Swapping residues in a minibinder against a Mesorhizobium barstar family protein

The target is a barstar family protein from Mesorhizobium, possibly one domain of it: MKLAKIEELLCSTQAPHVIQLLRADDEFVHRLEAAGHSVVHLDGASMRAPSQAFVCFGAAFRFPSSVANYAGFEDWMRDLSWLNTPGAGWVVLIRNARHLLGGERSQRDTLLSSLAAIGGDWAKPVSQGEWWGRPAIPFHTLLIG

The starting binder has 67 residues: MKLSEDQKSLADSYVKVLLAQIKAGDLIELIESYPAVASDDPTEEEEELAEELYEYAERRLEEALAQ

In silico complex, binder last:
């Protein structure tokens, strides 16, 4: 019952956009991919400082250019137009999350708030004038570990 | 079974971000509505640790809301 609830949330545009889990097994991840999610894997142990997080996200999301601050990071994360939009939405899966910015609590809080805000922004349709726009798309972050 | 200090620290960050995302009255039920272990077959140790995480997160949330 509870497992179905998180899968339902991830297919929705609803908050919470950042969720902590102790563990997620390969079968759970496979089900997300089979449902049409783009599951983007990151390692919290490789992201000990904001600059490392920006590099790791940039590699995982193939940012067009490097970023140096949260504003640039958020601009790219709200865009993602160089990637195929997933049918069921985005899932950012951060393993070893207890180590994510572990010596930098205030920076971790800033990063997680940024990811939550990004999820909220993706939940809003984007108008591109009268001709076309982007519909609301699910975007959630799972902190594993 | 007890949470590690790193797990508590992450849970503190998680509670803070939950408060920014959701109306306070819904948060406590929501924390318990999702599995801490996304697997069909969690171990007994994982179930105990999940309960510790829920209790810790709920306590920290209640403390934040009372201030």
């Amino acid at each position: 019952m509870k497992l179905a609830k998180i899968e339902e949330l991830l297919c929705s545009t609803q908050a919470p956009h950042v969720i902590q889990l102790l563990r997620a097994d390969d079968e759970f991840v496979h089900r997300l991919e089979a449902a049409g999610h783009s599951v983007v894997h990151l390692d919290g142990a490789s992201m000990r400082a904001p600059s490392q997080a920006f590099v790791c996200f940039g590699a995982a999301f193939r940012f067009p250019s490097s970023v140096a601050n949260y504003a640039g990071f958020e601009d790219w994360m709200r865009d993602l137009s160089w990637l195929n939009t997933p049918g069921a939405g985005w899932v950012v899966l951060i393993r070893n999350a207890r180590h994510l910015l572990g010596g930098e609590r205030s920076q971790r809080d800033t990063l997680l708030s940024s990811l939550a805000a990004i999820g909220g922004d993706w939940a809003k349709p984007v108008s591109q004038g009268e001709w076309w726009g982007r519909p609301a798309i699910p975007f959630h972050t799972l902190l594993i570990g | 079974m007890k949470l590690s200090e790193d797990q508590k620290s992450l849970a503190d960050s998680y509670v803070k971000v939950l408060l920014a995302q959701i109306k306070a009255g819904d948060l406590i039920e929501l924390i318990e509505s999702y599995p801490a272990v996304a697997s069909d077959d969690p171990t007994e140790e994982e179930e105990e640790l999940a309960e510790e995480l829920y209790e810790y997160a709920e306590r920290r949330l209640e403390e934040a809301l009372a201030q």

The site centers on the target's Val18 to Leu21 strand and the loop that follows, through Asp25. The binder's first helix lies by the target's Arg98, Arg105, Arg108 and Asp109, its long loop runs along Leu22 to Asp25, and its second helix covers Leu22 and Arg23. All structures and binding effects here are predicted, not measured.

The first variant changes binder leucine 10 to valine, tyrosine 14 to asparagine and proline 35 to phenylalanine. Leu10 sits against the target's Gln20, Ala97, Arg98 and Arg108, Tyr14 against Ile19 and Gln20, and Pro35 against Lys2, Leu3 and Ile6. The variant is expected to be a weaker binder than the start. Its placement is uncertain. Shrinking the helix side chains may cost packing, but no swap is isolated.

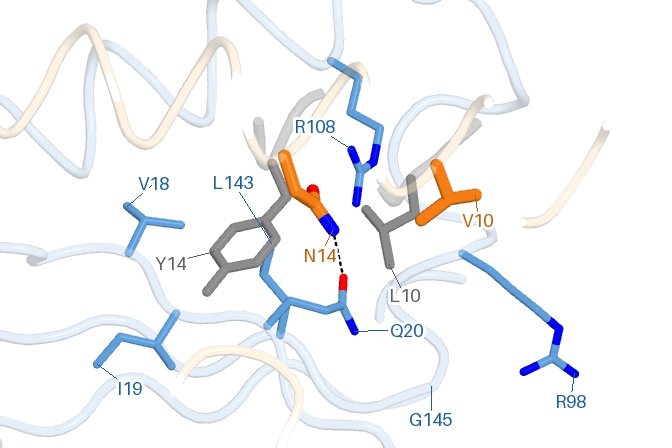
Leucine 10 to valine and tyrosine 14 to asparagine near target Ile19, Gln20 and Arg108, with old side chains gray, new ones orange and target residues blue. Each close-up shows one of several predicted models, with close polar atoms joined by dashes; a bond that most other predictions lack is treated as absent in the text.

Next come glutamine 7 to methionine, aspartate 12 to proline and leucine 49 to valine. Gln7 grazes the target, Asp12 forms a salt bridge with its Arg105, and Leu49 rests on its Leu22. A much weaker binder is expected, with no reliable binding geometry. Proline cannot donate a backbone hydrogen bond and may disrupt the first helix, though the other swaps could contribute.

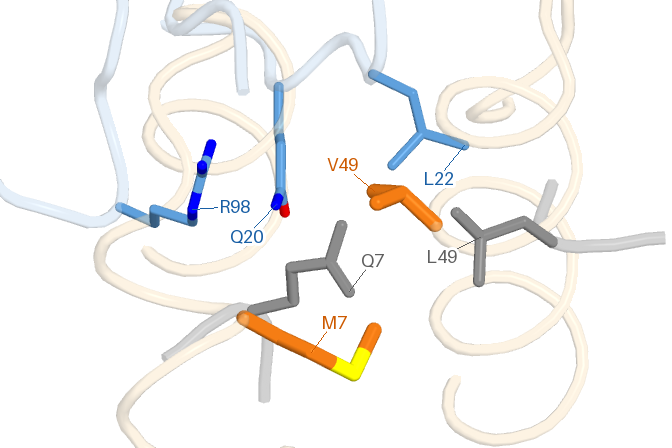
Glutamine 7 to methionine and leucine 49 to valine, overlaid on the earlier pose near target Gln20, Leu22 and Arg98.

Another variant combines lysine 16 to tyrosine, tyrosine 34 to leucine and alanine 38 to asparagine. Lys16 pairs with the target's Asp109, and Tyr34 contacts its Lys5, Ile6 and Leu9. Ala38 makes backbone hydrogen bonds with target Arg23 and Asp25 and nestles against Ala24 and Phe28. The combination is expected to bind much more weakly. It finds no dependable pose, and the lost charge or either loop swap could be responsible.

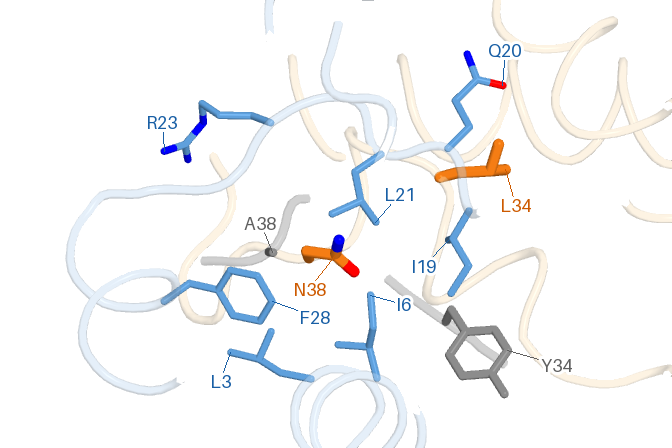
Alanine 38 to asparagine and tyrosine 34 to leucine, overlaid on the earlier pose near target Ile6, Arg23 and Phe28.

Alanine 38 to histidine changes only that loop residue beside the target's Ala24 and Phe28. This is expected to make a much weaker binder. No convincing complex emerges, plausibly because the ring cannot fit where the backbones pair so closely.

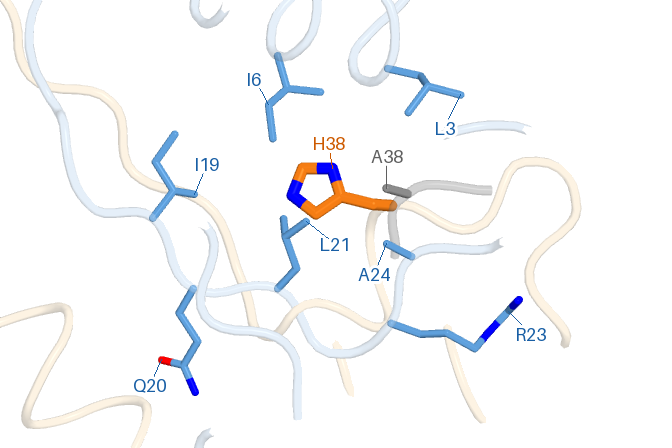
Alanine 38 to histidine, overlaid on the earlier pose near target Leu21, Arg23 and Ala24.

Aspartate 12 to isoleucine replaces the acid paired with the target's Arg105. Expected binding is far weaker, and the pose is unresolved. Both isoleucine and the earlier proline remove negative charge beside an arginine-rich patch, which may explain the losses.

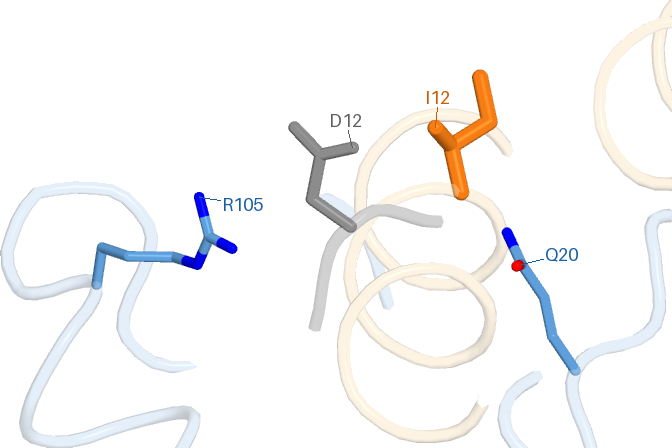
Aspartate 12 to isoleucine, overlaid on the earlier pose near target Gln20 and Arg105.

Leucine 53 to glutamate alters a second-helix residue lying against the target's Gln20 and Leu22. The variant is expected to be a much weaker binder and has no trustworthy placement. A carboxylate is probably costly to bury against a leucine.

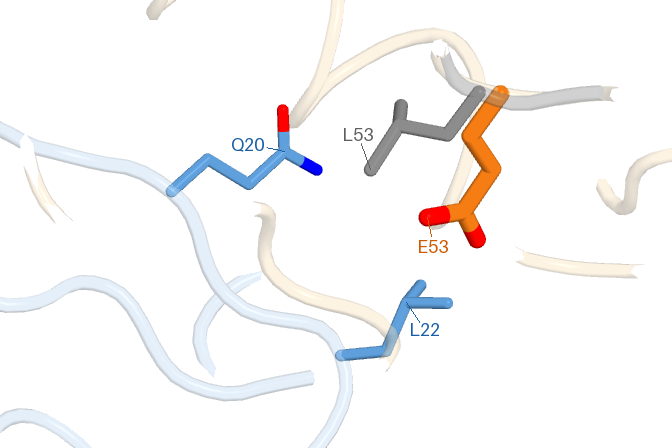
Leucine 53 to glutamate, overlaid on the earlier pose near target Gln20 and Leu22.

Serine 9 to aspartate, valine 17 to leucine and alanine 20 to glutamate all fall in the first helix. Ser9 hydrogen bonds to the target's Arg108, Val17 touches its Val18 and Leu112, and Ala20 has no steady partner. Together they are expected to give a stronger binder, which becomes the running best. Asp9 forms salt bridges with target Arg105 and Arg108, Leu17 extends its reach to Ser113 and Ala116, and Glu20 hydrogen bonds to Ser113. The binder's Gln21 loses its hydrogen bonds to the target backbone. Better charge matching and fuller packing may both help, but their shares are unknown.

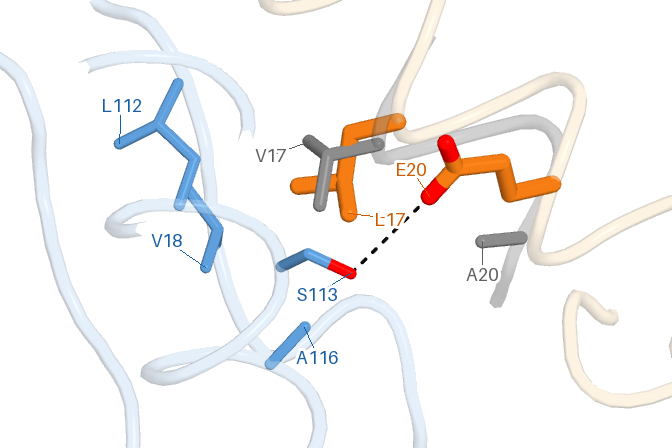
Valine 17 to leucine and alanine 20 to glutamate beside target Val18, Leu112, Ser113 and Ala116.

Glutamine 21 to lysine changes a residue that now only brushes the target's Pro16 and Ala116. Relative to the running best, a weaker binder is expected. Lys21 merely skims target Ser113 and Ala116, so the contacts do not explain the loss.

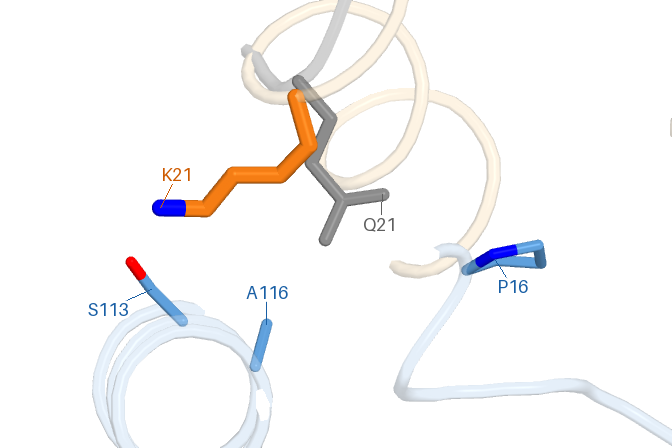
Glutamine 21 to lysine near target Pro16, Ser113 and Ala116.

Isoleucine 31 to aspartate changes a loop residue with no consistent target contact. The result is expected to be a stronger binder and is carried forward. Asp31 forms a salt bridge with the target's Lys5, while the binder's Tyr34 leaves Lys5, Ile6 and Leu9. The gain may reflect the new charge pair or a resettling of the loop.

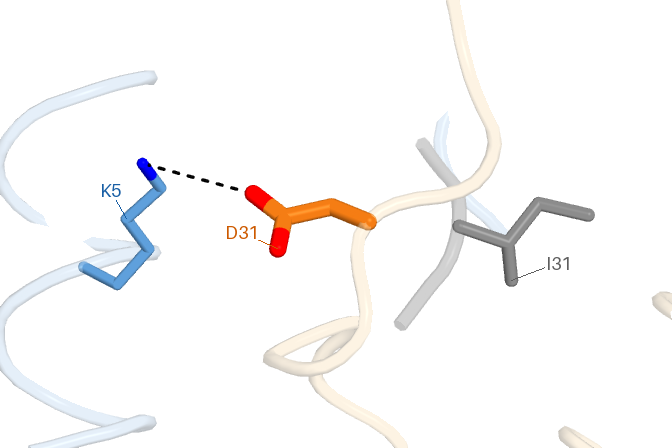
Isoleucine 31 to aspartate beside target Lys5.

Proline 42 to asparagine alters a loop residue in faint contact with the target's Arg23. This variant is expected to bind more weakly. Asn42 is similarly peripheral, but the binder's Asp40 loses its salt bridge with target Arg31, and its Asp41 pairs with Arg23 while approaching the like-charged Asp25. Proline's rigidity may keep these acids in position.

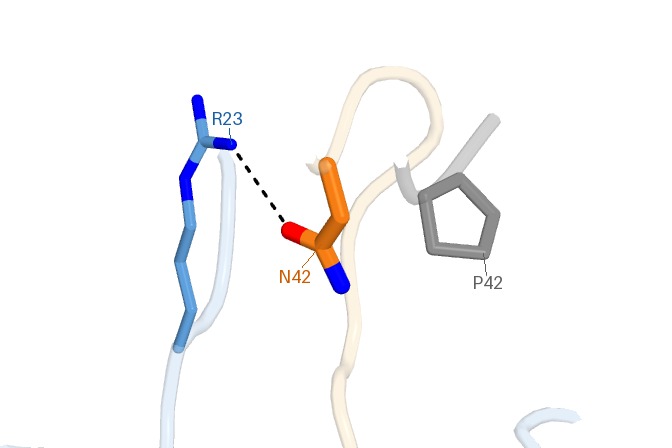
Proline 42 to asparagine near target Arg23.

Aspartate 9 to tryptophan replaces the acid bridging the target's Arg105 and Arg108. The expectation is a weaker binder. Trp9 lies against both arginines and Gly102, but the salt bridges go, as does the hydrogen bond from binder Ser13 to Arg108. Charge appears to serve this spot better than bulk.

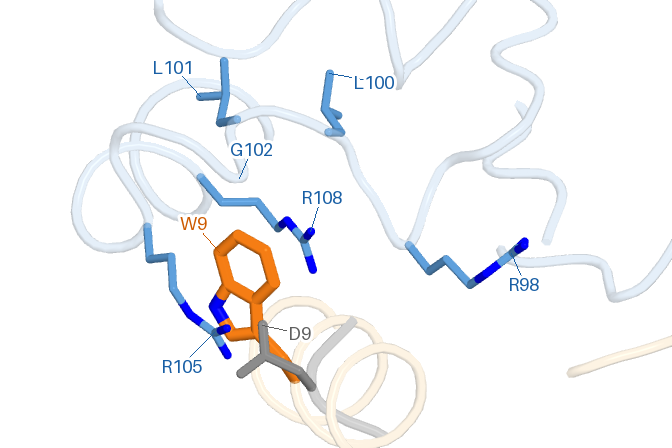
Aspartate 9 to tryptophan beside target Gly102, Arg105 and Arg108.

Aspartate 40 to glutamate lengthens the partner of the target's Arg31. Expected binding is about unchanged, and the running best keeps aspartate. Glu40 retains the salt bridge and reaches target Leu3, but also nears the acidic Glu27, so the effects may cancel.

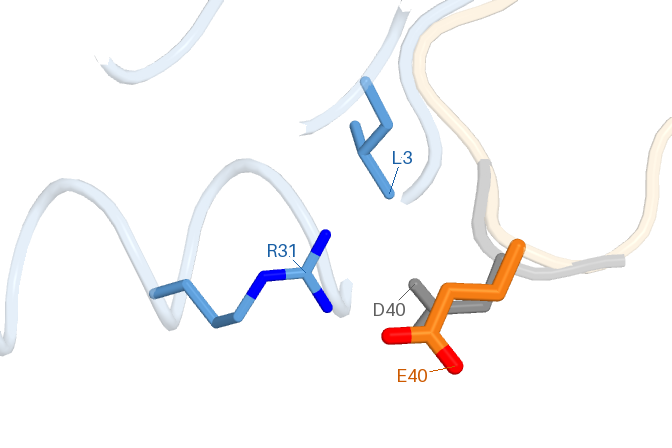
Aspartate 40 to glutamate near target Leu3 and Arg31.

Proline 35 to serine, alanine 38 to methionine and aspartate 40 to glutamate come together. Pro35 now lightly touches the target's Gln20 and Leu21, Ala38 pairs with its backbone beside Phe28, and Asp40 bridges to Arg31. The variant is expected to be a far weaker binder, without a credible pose. Glu40 was neutral alone, which points toward the other swaps.

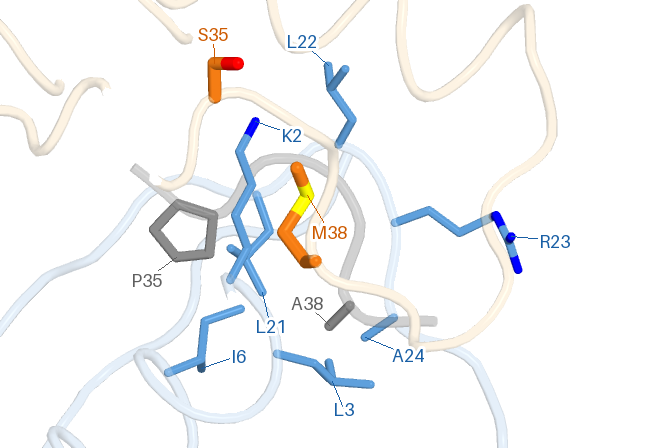
Alanine 38 to methionine and proline 35 to serine, overlaid on the earlier pose near target Leu3, Leu21 and Ala24.

Proline 35 to serine is then tried alone, at that light contact with the target's Gln20 and Leu21. It is expected to give a much stronger binder and becomes the running best. Ser35 makes a backbone hydrogen bond with target Gln20, extending the pairing of binder residues 36 and 38. Binder Tyr14 gains a hydrogen bond to the backbone of target Val18, and binder Leu27 settles on Ala15, although Asp31 lets go of Lys5. Serine has the backbone NH that proline lacks, which probably helps the loop lie along the strand. The first variant's phenylalanine had one too, but it is bulkier and came with other swaps.

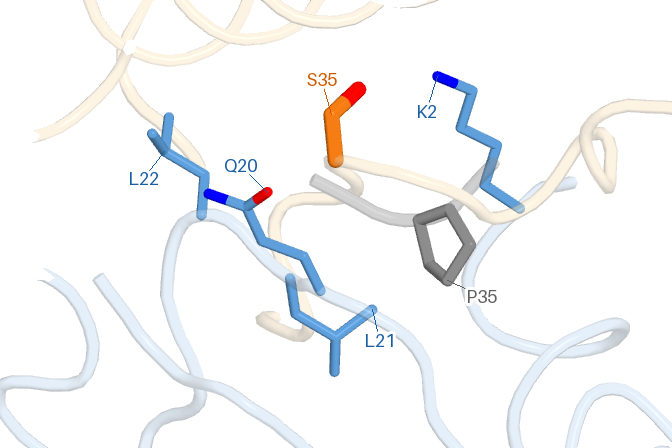
Proline 35 to serine near target Gln20, Leu21 and Leu22, with the old binder overlaid on the new pose.

Serine 39 to aspartate changes a residue hydrogen bonded to the target's Arg23 and Asp25. A far weaker binder is expected. Asp39 gains a salt bridge with Arg23 and bonds to the backbone of Asp25, but sits close to that residue's negative charge. Binder residues 27, 31 and 32 also lose packing. Repulsion and a displaced loop likely outweigh the new pair.

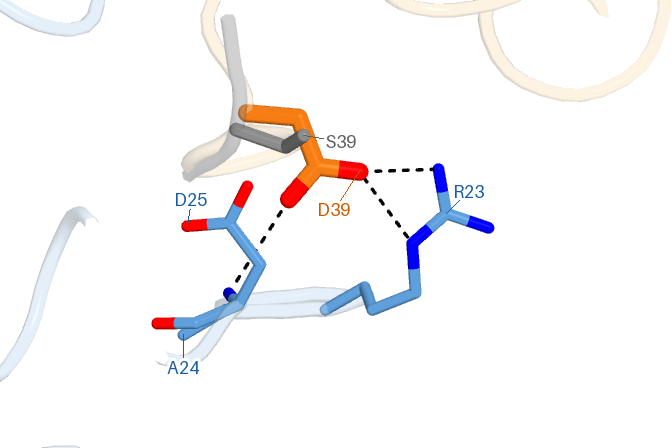
Serine 39 to aspartate beside target Arg23, Ala24 and Asp25.

Leucine 10 to methionine, tyrosine 14 to phenylalanine and serine 39 to valine follow. Leu10 sits between the target's Gln20 and its Ala97, Arg98 and Arg108, Tyr14 bonds to its Val18 backbone, and Ser39 bonds to Arg23 and Asp25. The set is expected to bind much more weakly. Met10 trades target Gln20 and Arg98 for Leu100, while Phe14 and Val39 pack without hydrogen bonding. The missing hydroxyls are a plausible cause, though no swap is isolated.

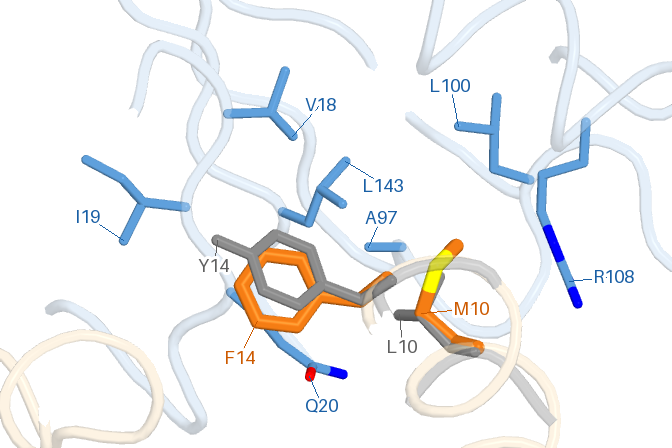
Leucine 10 to methionine and tyrosine 14 to phenylalanine near target Val18, Gln20, Leu100 and Arg108.

Alanine 38 to methionine, on its own, enlarges the side chain against the target's Ala24 and Phe28. The variant is expected to be a much weaker binder, and its pose is uncertain. Asparagine, histidine and methionine here all accompany large losses, suggesting too little room. This swap could also account for the loss when it came with Ser35 and Glu40.

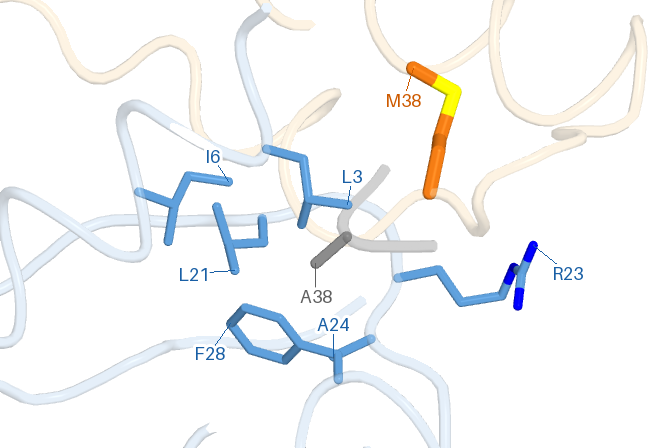
Alanine 38 to methionine, overlaid on the earlier pose near target Leu3, Ala24 and Phe28.

The overall best carries Asp9, Leu17, Glu20, Asp31 and Ser35. It has a confidently predicted interface and is expected to be a much stronger binder than the start: MKLSEDQKDLADSYVKLLLEQIKAGDLIELDESYSAVASDDPTEEEEELAEELYEYAERRLEEALAQ

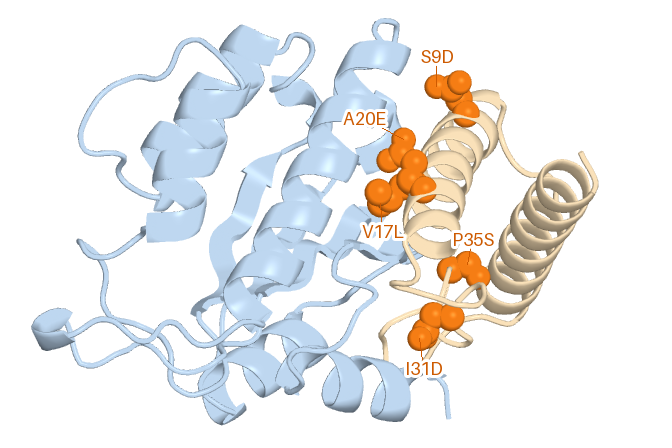
The whole final complex, with the target pale blue, the binder pale orange and side chains that differ from the start as orange spheres.

The predictions favor a binder loop that pairs its backbone with the target's Gln20, Leu22, Arg23 and Asp25. That means serine rather than proline at binder position 35, a small alanine at 38 and a neutral hydroxyl at 39. An acid of either length at 40 suits target Arg31, and proline is preferred at 42. Aspartate is favored over isoleucine at 31, although Glu32 ends up as the partner of target Lys5.

On the first helix, the predictions favor acids at 9 and 12, facing the target's arginines. Leu10, Tyr14, Lys16 and Leu17 supply packing and polar contacts, though none was tested alone. On the second helix, a nonpolar residue is favored at 53, near target Leu22. The changes to avoid are bulk at 38, negative charge at 39 or 53, lysine at 21, and hydrophobic replacements for the acids at 9 and 12.